Substitutions in a nanobody against kynurenine formamidase

The starting design was a nanobody (VHH) set against a loop-rich site on kynurenine formamidase (BNA7) from Scheffersomyces stipitis. All structures and changes in binding described here were computed, not measured.

Target sequence: MSEKIVFYGKEQLQRIRIFNYSESNDKTLIVLHGGGWRDPRNSYNDFEDMANYILEEKKATNINIIGIDYRLSPFIKHPVHLIDVLTAFRYILENYKTGQLSIVGHSVGATLLLEILNYVEIIQTGLEQLETSEPSIEELQTLFDFISKNLTFKTMYFLDGIYDVRALLEEYPSYDFFVKSAFVSTVAIEEASQLSWKQHNEAFKIAVDKYEILHSLEDELLSLNQPKLFAKYLQDRKIECSFRTGNWGEHEQVYRSQAVSEHVLQNM

Starting nanobody: EVQLVESGGGLVQPGGSLRLSCAASGFTFDEYYMTWVRQAPGKGLEWVAVINQDGEKTDYVDSVKGRFTISRDNAKKSLYLQMNSLRAEDTAVYYCATYGSWKERTWFDYRGQGTLVTVSS

A model of the two together, with the target as the first chain:
């Protein structure tokens, strides 16, 4: 596996890791870490064990693996994490022949995957709350035009995710400390949560062939309420999804589970 | 063993200044975001400031912006809080802490014993 780091922006965390790459590979797996929007100990390196399992233990020969880092709170606020993720995708698609894309999002990484599905309204509304001049309207429209034309996914894997922030805070009021670190206000939290769930009469902005929801029964931070809410949301929209559970370790161990890595490999 | 030892607290008049220091040991200091939190008498913990690993990024609670400055010296494994234009409402025990994972369900993983700052005439 490679330690290659490439920057898609000027900030230290606006970077990707190329675990491996060949332009002849016809599939690319993107891995997107969590950590509550804030934890610097979470990074694309969270997925080293998954990459090692796929590339070195199973010796898969047709798959690229690329990890995305993004800027963290409290130094930036929503929607800047999502803007960074989309900017990383533009960089990847401009500079690499990826073939068919799939993506794993863990925890907040899964939150970001849900937000990608309706990224235009989420980003526009979030930027209004920040009262910032960057990115400019023109820069943002250029990014949106690129993403709308070029980004599709074979499979999105949602691993031990957070999907409904309002429901999260109702179940776990003590989590407000990290949520408030990531959003400029309570209004911004409410709007981001509502916009992620609002789009029920229109197709998502990003085409996705398959939705895979995975949740460890041993996760000590998140109950099954979150993935059940998301599965129901997809079902209410007539979107087929797979919902799987297993004994895959605690919240920060689930992405290190060989069973999870094997499932990802087999369903790409 | 992780150790965080604060110093520099004391009694100061309103409008005065203090500089808090924190000596760290028992962990790889330059790999952690560091934070100051405080607890006023009879109140809960309040986050005050945070600084990233190399000191290039900082953030503050609104009530102290422009008056307080967080800094670090990784060679000395030390964290600092320069407090200017102090007010009575700044009276608290100040804790040096590592910036916590949300798994710990609080602002920090580890904290020191604290140093008392009293702002009074």
């Amino acid at each position: 596996m490679s330690e290659k780091i490439v920057f898609y922006g000027k900030e230290q965390l606006q970077r990707i890791r190329i675990f491996n790459y060949s332009e002849s590979n016809d599939k690319t797996l993107i891995v997107l870490h969590g950590g509550g929007w804030r934890d610097p100990r979470n990074s694309y390196n969270d997925f080293e064990d998954m990459a090692n399992y796929i590339l070195e233990e199973k010796k898969a020969t047709n798959i690229n693996i690329i990890g995305i880092d993004y800027r963290l709170s409290p130094f930036i606020k929503h929607p800047v994490h999502l803007i960074d993720v989309l900017t990383a995708f533009r960089y990847i698609l401009e500079n690499y022949k990826t073939g068919q894309l799939s993506i794993v999002g863990h925890s907040v990484g899964a939150t970001l995957l849900l937000e990608i599905l309706n990224y235009v309204e989420i980003i526009q509304t979030g930027l209004e709350q920040l009262e910032t001049s960057e990115p400019s309207i023109e820069e943002l429209q250029t990014l949106f035009d690129f993403i709308s034309k070029n980004l599709t996914f074979k499979t999105m894997y949602f691993l031990d995710g957070i999907y409904d922030v309002r429901a999260l805070l109702e179940e776990y009021p003590s989590y407000d400390f990290f949520v408030k670190s990531a959003f400029v206000s309570t209004v911004a939290i409410e709007e981001a949560s509502q916009l992620s769930w609002k789009q029920h009469n229109e197709a998502f902005k990003i085409a996705v062939d398959k939705y895979e929801i995975l949740h460890s029964l041993e996760d000590e931070l998140l109950s099954l309420n979150q993935p059940k809410l998301f599965a129901k949301y997809l079902q209410d929209r007539k979107i087929e999804c797979s919902f799987r559970t297993g004994n895959w370790g605690e919240h920060e161990q689930v992405y290190r589970s060989q069973a999870v890595s094997e499932h990802v490999l087999q369903n790409m | 063993e992780v150790q965080l030892v604060e110093s520099g607290g004391g009694l100061v008049q309103p409008g005065g200044s203090l500089r808090l220091s924190c000596a760290a040991s028992g962990f790889t200091f330059d790999e952690y975001y560091m934070t100051w939190v405080r607890q006023a008498p009879g109140k809960g913990l309040e986050w005050v400031a945070v600084i990233n690993q190399d000191g290039e990024k900082t953030d503050y609670v609104d009530s102290v912006k422009g008056r307080f400055t967080i800094s670090r010296d990784n060679a000395k494994k030390s964290l600092y809080l320069q407090m200017n234009s102090l007010r009575a409402e700044d009276t608290a025990v100040y804790y040096c802490a590592t910036y916590g994972s949300w798994k710990e369900r609080t602002w920090f993983d580890y904290r020191g014993q604290g140093t008392l700052v009293t702002v009074s005439s």

Numbering runs sequentially along each chain and follows no antibody scheme. The binder's CDR3 placed Trp102 among the target's Gly35, Gly36, Tyr175, Phe178, Leu221 and His251. Nearby, its Tyr99, Gly100, Ser101 and Asp109 made polar contacts with the target loop running from Arg38 to Arg41. CDR1 and CDR2 gathered around target Phe75, and binder Lys57 formed a salt bridge with target Glu11.

Round 1 changed binder Trp107 to Tyr in CDR3, and the variant scored below the starting design. Both rings lay against target Phe177, but the larger indole may have covered it better. New contacts elsewhere, including hydrogen bonds to target Ser73 and Tyr175, did not make up the difference.

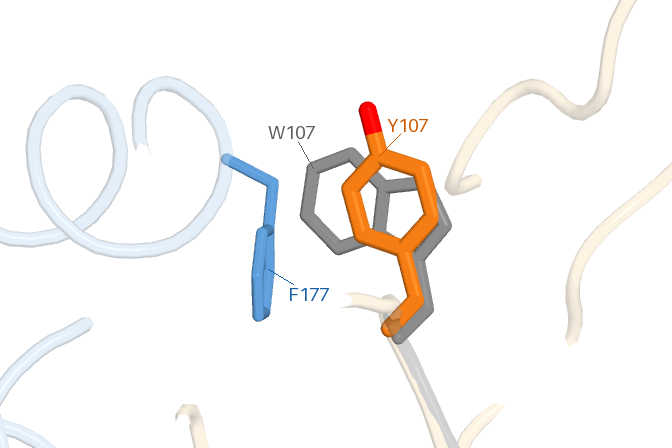
Trp107 to Tyr beside target Phe177, with the old side chain in gray, the new one in orange and the target in blue. The close-ups each come from a single predicted structure, whose polar contacts are dashed; the description keeps to bonds found in a majority of the models.

In round 2, Gln53 to Tyr in the binder's CDR2 was predicted to impair binding. Glutamine had only grazed target Pro40, whereas tyrosine rested against it, a common pairing of rings. However, binder Lys103 lost its contact with target Leu221, so the local gain may have come at a cost elsewhere.

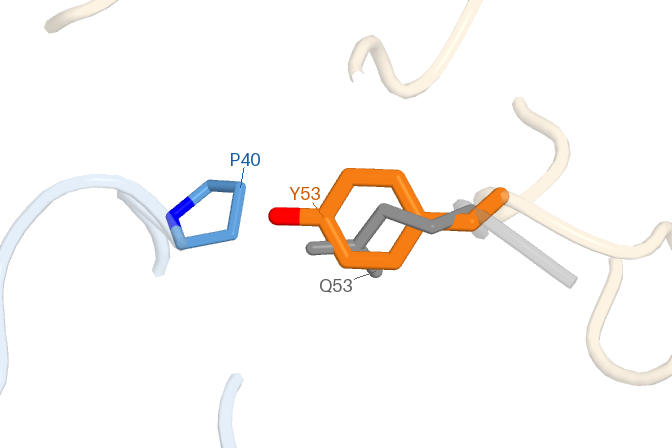
Gln53 to Tyr, shown with target Pro40.

Round 3 paired Gln53 to Tyr with Tyr99 to Trp in CDR3 and scored about level with the starting design, which remained the current lead. Tyr53 again met target Pro40. Tyr99 had leaned on target Arg38 and hydrogen-bonded to it; tryptophan bonded to that residue's backbone and also reached target Pro40 and Pro74. Since Tyr53 alone had been unfavorable, Trp99 appeared to offset it.

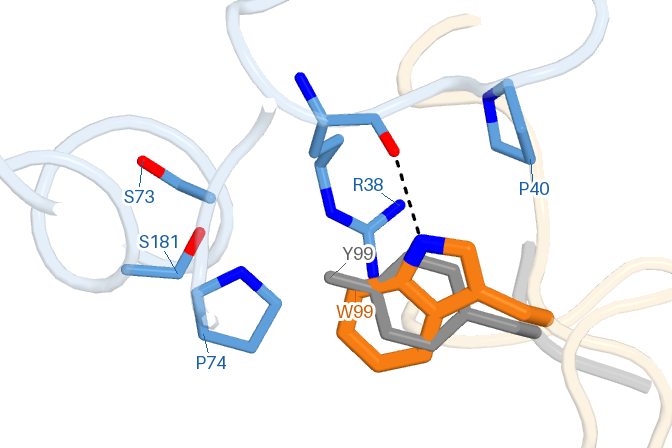
Tyr99 to Trp among target Arg38, Pro40, Ser73, Pro74 and Ser181.

Round 4 made two CDR3 substitutions, Lys103 to Ile and Trp107 to Met, and scored below the current lead. Isoleucine kept the contact with target Leu221 and also touched Glu252, whose charge it could not complement. Methionine stayed on target Phe177 but offered it no aromatic face. Either substitution could have been responsible.

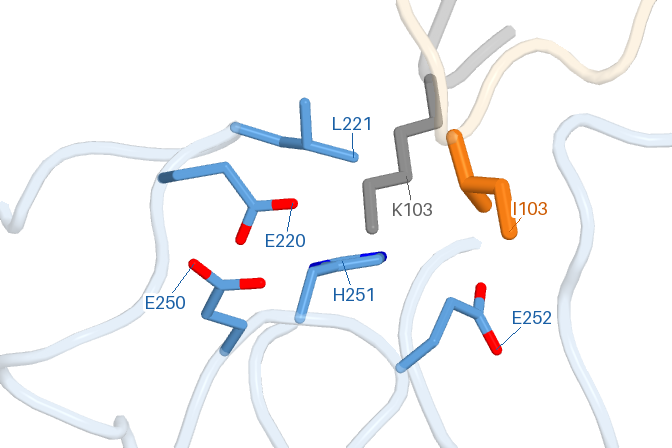
Lys103 to Ile near target Glu220, Leu221, His251 and Glu252.

Round 5 tried Tyr99 to Trp alone, and it was predicted to improve binding. The indole stayed against target Arg38, hydrogen-bonded to its backbone and extended to target Pro74. A broader ring that still carried a hydrogen-bond donor plausibly suited the space between these two target loops. This variant became the current lead.

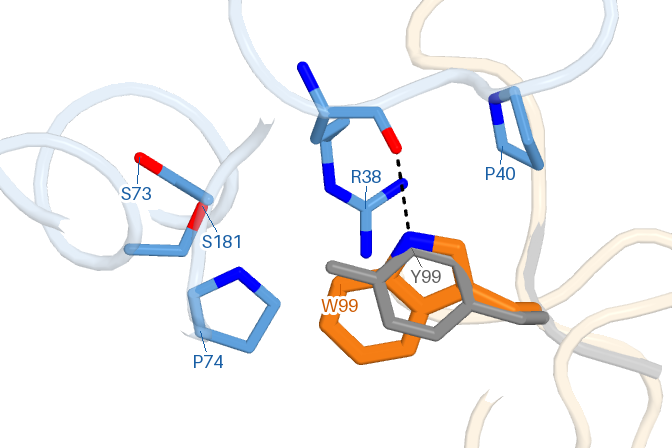
Tyr99 to Trp, with target Arg38, Pro40 and Pro74 nearby.

Round 6 combined Asp59 to Trp in CDR2 with Trp102 to Tyr and Lys103 to Met in CDR3, and the result scored below the current lead. Position 59 touched target Pro74 and Phe75 as before, while methionine kept target Leu221 and added Glu252. Tyr102 gained hydrogen bonds to target Ser107, His251 and Glu252 but gave up tryptophan's contacts with Tyr175 and Leu222. Filling this pocket may have mattered more than adding polar bonds, though no substitution was isolated.

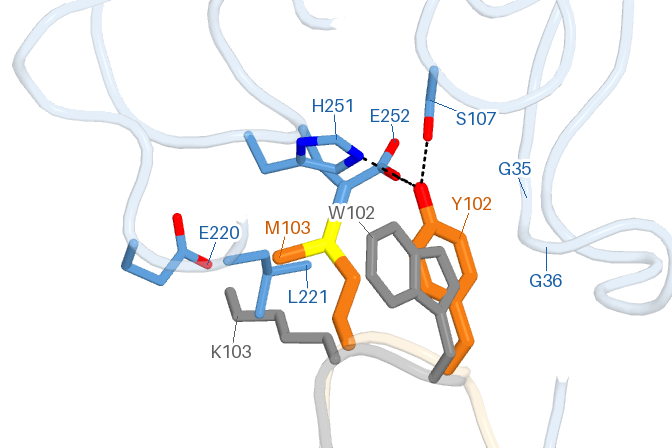
Trp102 to Tyr and Lys103 to Met, with target Ser107, Leu221, His251 and Glu252.

In round 7, Lys57 to Trp, Trp102 to Asp and Lys103 to Phe together scored far below the current lead. The complex could not be modelled reliably, so the new contacts were unknown. The substitutions removed the charge that had paired with target Glu11 and put a small acid in place of the ring filling a largely nonpolar pocket. Both were plausible costs.

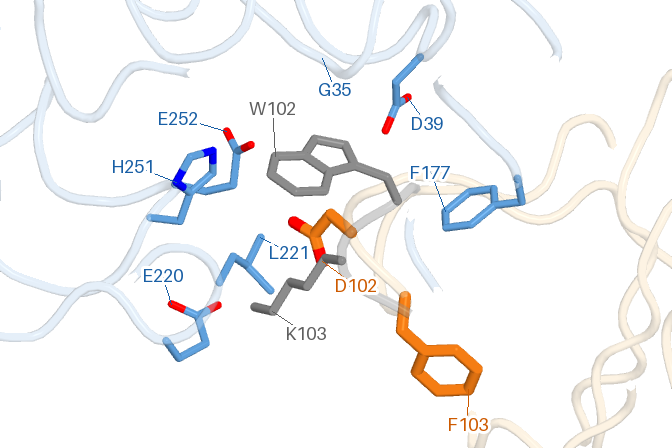
Trp102 to Asp and Lys103 to Phe, drawn with target Gly35, Asp39, Leu221 and His251.

Round 8 introduced Glu31 to Ser in CDR1, Gln53 to Tyr in CDR2 and Tyr110 to His in CDR3, a set predicted to improve binding. Positions 31 and 110 had no lasting contact with the target before or after, and position 53 still only brushed target Pro40. Elsewhere, binder Trp99 gained contact with that proline, and the backbone of binder Trp107 bonded to target Arg38. The benefit may therefore have been indirect, and it could not be assigned to one substitution. All three were carried forward.

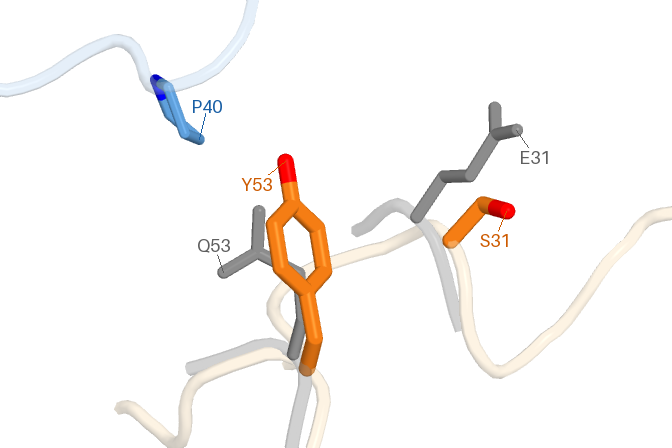
Gln53 to Tyr and Glu31 to Ser, shown with target Pro40.

Round 9 changed Ser31 to Glu, Trp99 to Tyr and Lys103 to Arg, and was predicted to impair binding severely. Tyrosine kept contact with target Arg38 but lost Pro40, Pro74 and a backbone hydrogen bond to Arg41, consistent with the earlier preference for tryptophan. Arg103 left target Leu221 for a salt bridge with Asp39, which also brought it near the positive charge of target Arg41. That repulsion may have added to the loss.

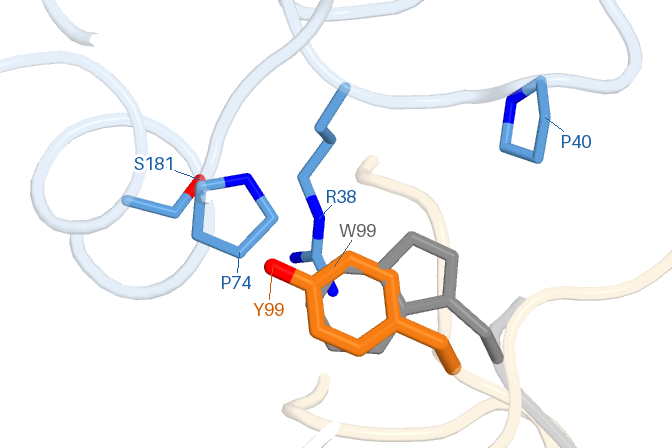
Trp99 to Tyr among target Arg38, Pro40, Pro74 and Ser181.

The single substitution of round 10, Thr98 to Val in CDR3, scored far below the current lead. Neither residue made steady contact with the target. Yet neighboring Trp99 lost its contact with target Pro40 and its backbone bond to Arg41, and binder Asp59 came away from target Pro74. Exchanging a hydroxyl for a methyl may have altered how the base of the loop sat.

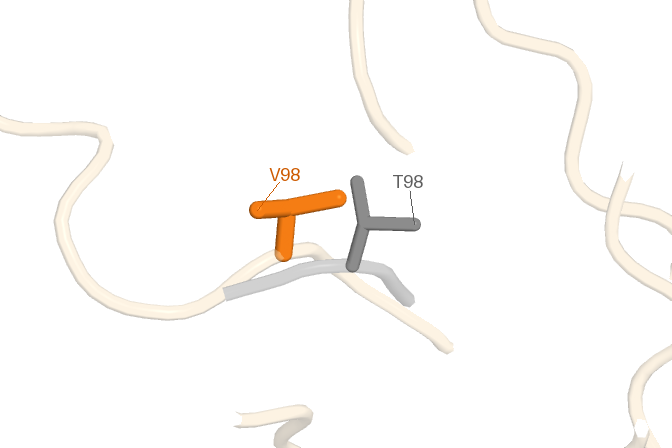
Thr98 to Val, with no target residue close enough to draw.

Round 11 took Ser101 to Asn and Trp102 to Lys, and the predicted binding was greatly impaired. Asparagine traded serine's hydrogen bond to target Asp39 for one to Arg38. Lysine kept none of tryptophan's pocket contacts, instead forming a salt bridge with target Asp39 close to the like charge of Arg41. The new polar contacts apparently could not compensate for vacating the pocket.

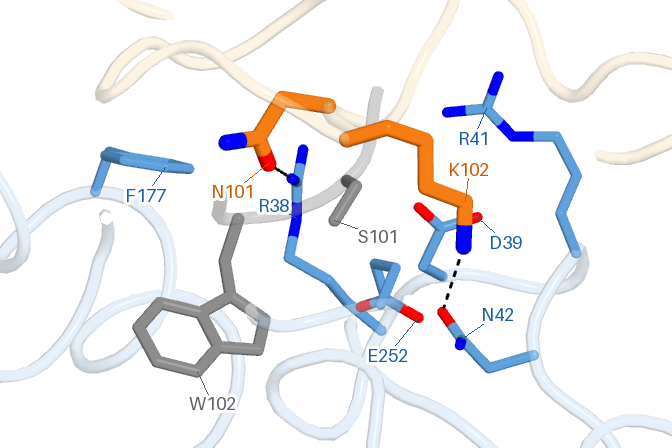
Trp102 to Lys and Ser101 to Asn near target Arg38, Asp39, Arg41 and Phe177, with the old binder laid onto the new pose.

In round 12, Ser31 to Glu, Thr98 to Lys and Asp109 to Glu scored above the current lead. Positions 31 and 98 still made no steady target contact. Glu109 preserved the salt bridge with target Arg41, and binder Tyr32 settled against the same arginine, although Trp99 lost its backbone bond to it. The longer acid may have reached Arg41 more comfortably, but the contacts did not clearly explain the gain. This variant became the current lead.

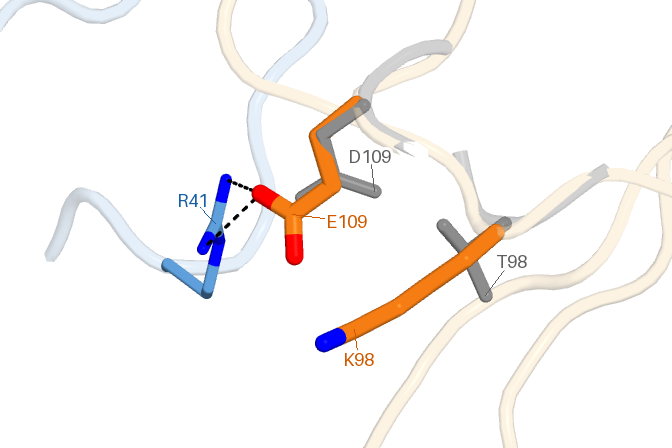
Asp109 to Glu and Thr98 to Lys, shown with target Arg41.

Round 13 changed Tyr53 to Gln, Arg105 to Lys and Glu109 to Asp, leaving predicted binding about the same. Position 53 remained marginal. In CDR3, Lys105 lay against target Tyr175 without arginine's hydrogen bond, and Asp109 did not hold the salt bridge to target Arg41. The contacts did not show why these losses cost so little, and the current lead was kept.

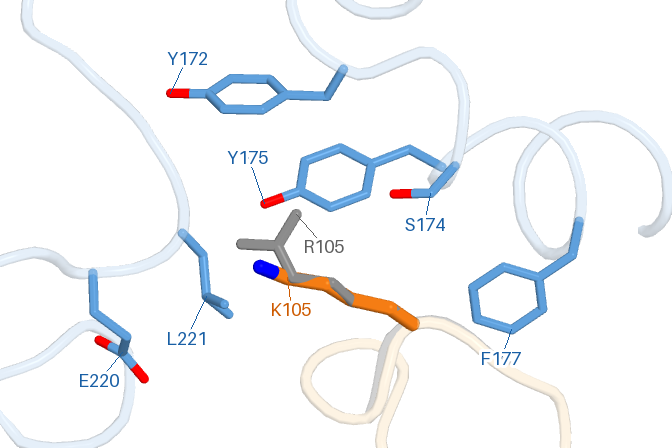
Arg105 to Lys near target Tyr172, Tyr175 and Glu220.

With Asp59 to Leu and Arg105 to Trp, round 14 scored far below the current lead. Leucine kept target Pro74 but lost Phe75. Trp105 rested on target Ser174 and Tyr175 without the former hydrogen bond, while binder Trp99 lost its bond to the target Arg38 backbone and its contact with Pro40. One or both substitutions may have shifted the binder on that loop.

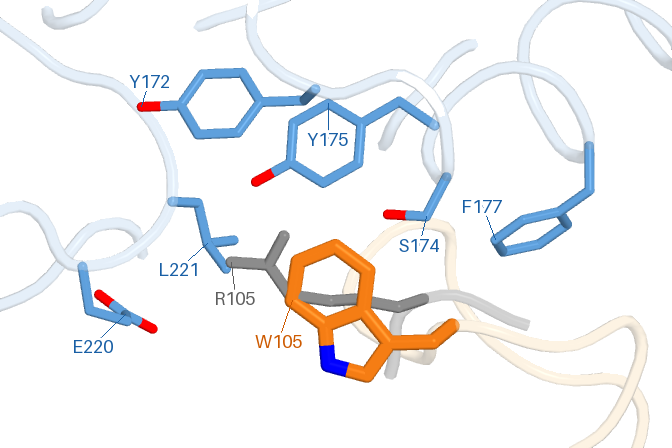
Arg105 to Trp near target Ser174, Tyr175 and Phe177.

The best design overall came from round 12. It carried Gln53 to Tyr, Thr98 to Lys, Tyr99 to Trp, Asp109 to Glu and Tyr110 to His, with Glu31 restored. It scored far above the starting design, and its interface was predicted with confidence.

Final nanobody: EVQLVESGGGLVQPGGSLRLSCAASGFTFDEYYMTWVRQAPGKGLEWVAVINYDGEKTDYVDSVKGRFTISRDNAKKSLYLQMNSLRAEDTAVYYCAKWGSWKERTWFEHRGQGTLVTVSS

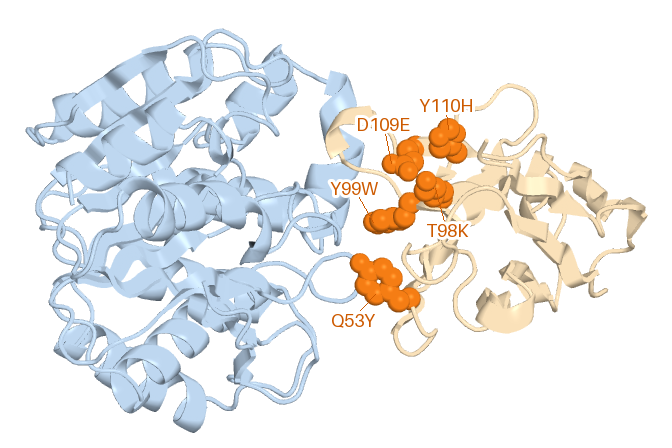
The whole final complex, with the target pale blue, the binder pale orange and side chains that differ from the start as orange spheres.

Against this target, the predictions favored large aromatic side chains in CDR3: Trp99 spanning target Arg38, Pro40 and Pro74, Trp102 filling the pocket by Phe178, Leu221 and His251, and Trp107 covering Phe177. Single substitutions supported tryptophan over tyrosine at 99 and 107, whereas the case for Trp102 rested on combined changes.

Around this core, the favored designs kept binder Tyr33, Val50, Asn52 and Asp59 on target Phe75. They also kept Lys57 opposite target Glu11, small residues at 100 and 101 bonding to target Arg38 and Asp39, and Lys103 along target Leu221. A basic residue at 105 and an acid at 109 were retained, with some latitude in length. The predictions argued against valine at 98 and, less directly, against replacing binder Asp59, Lys103 or Arg105 with hydrophobic residues. They were also consistently unfavorable to designs that traded the ring of Trp102 for a smaller or charged side chain, even when new hydrogen bonds or salt bridges formed.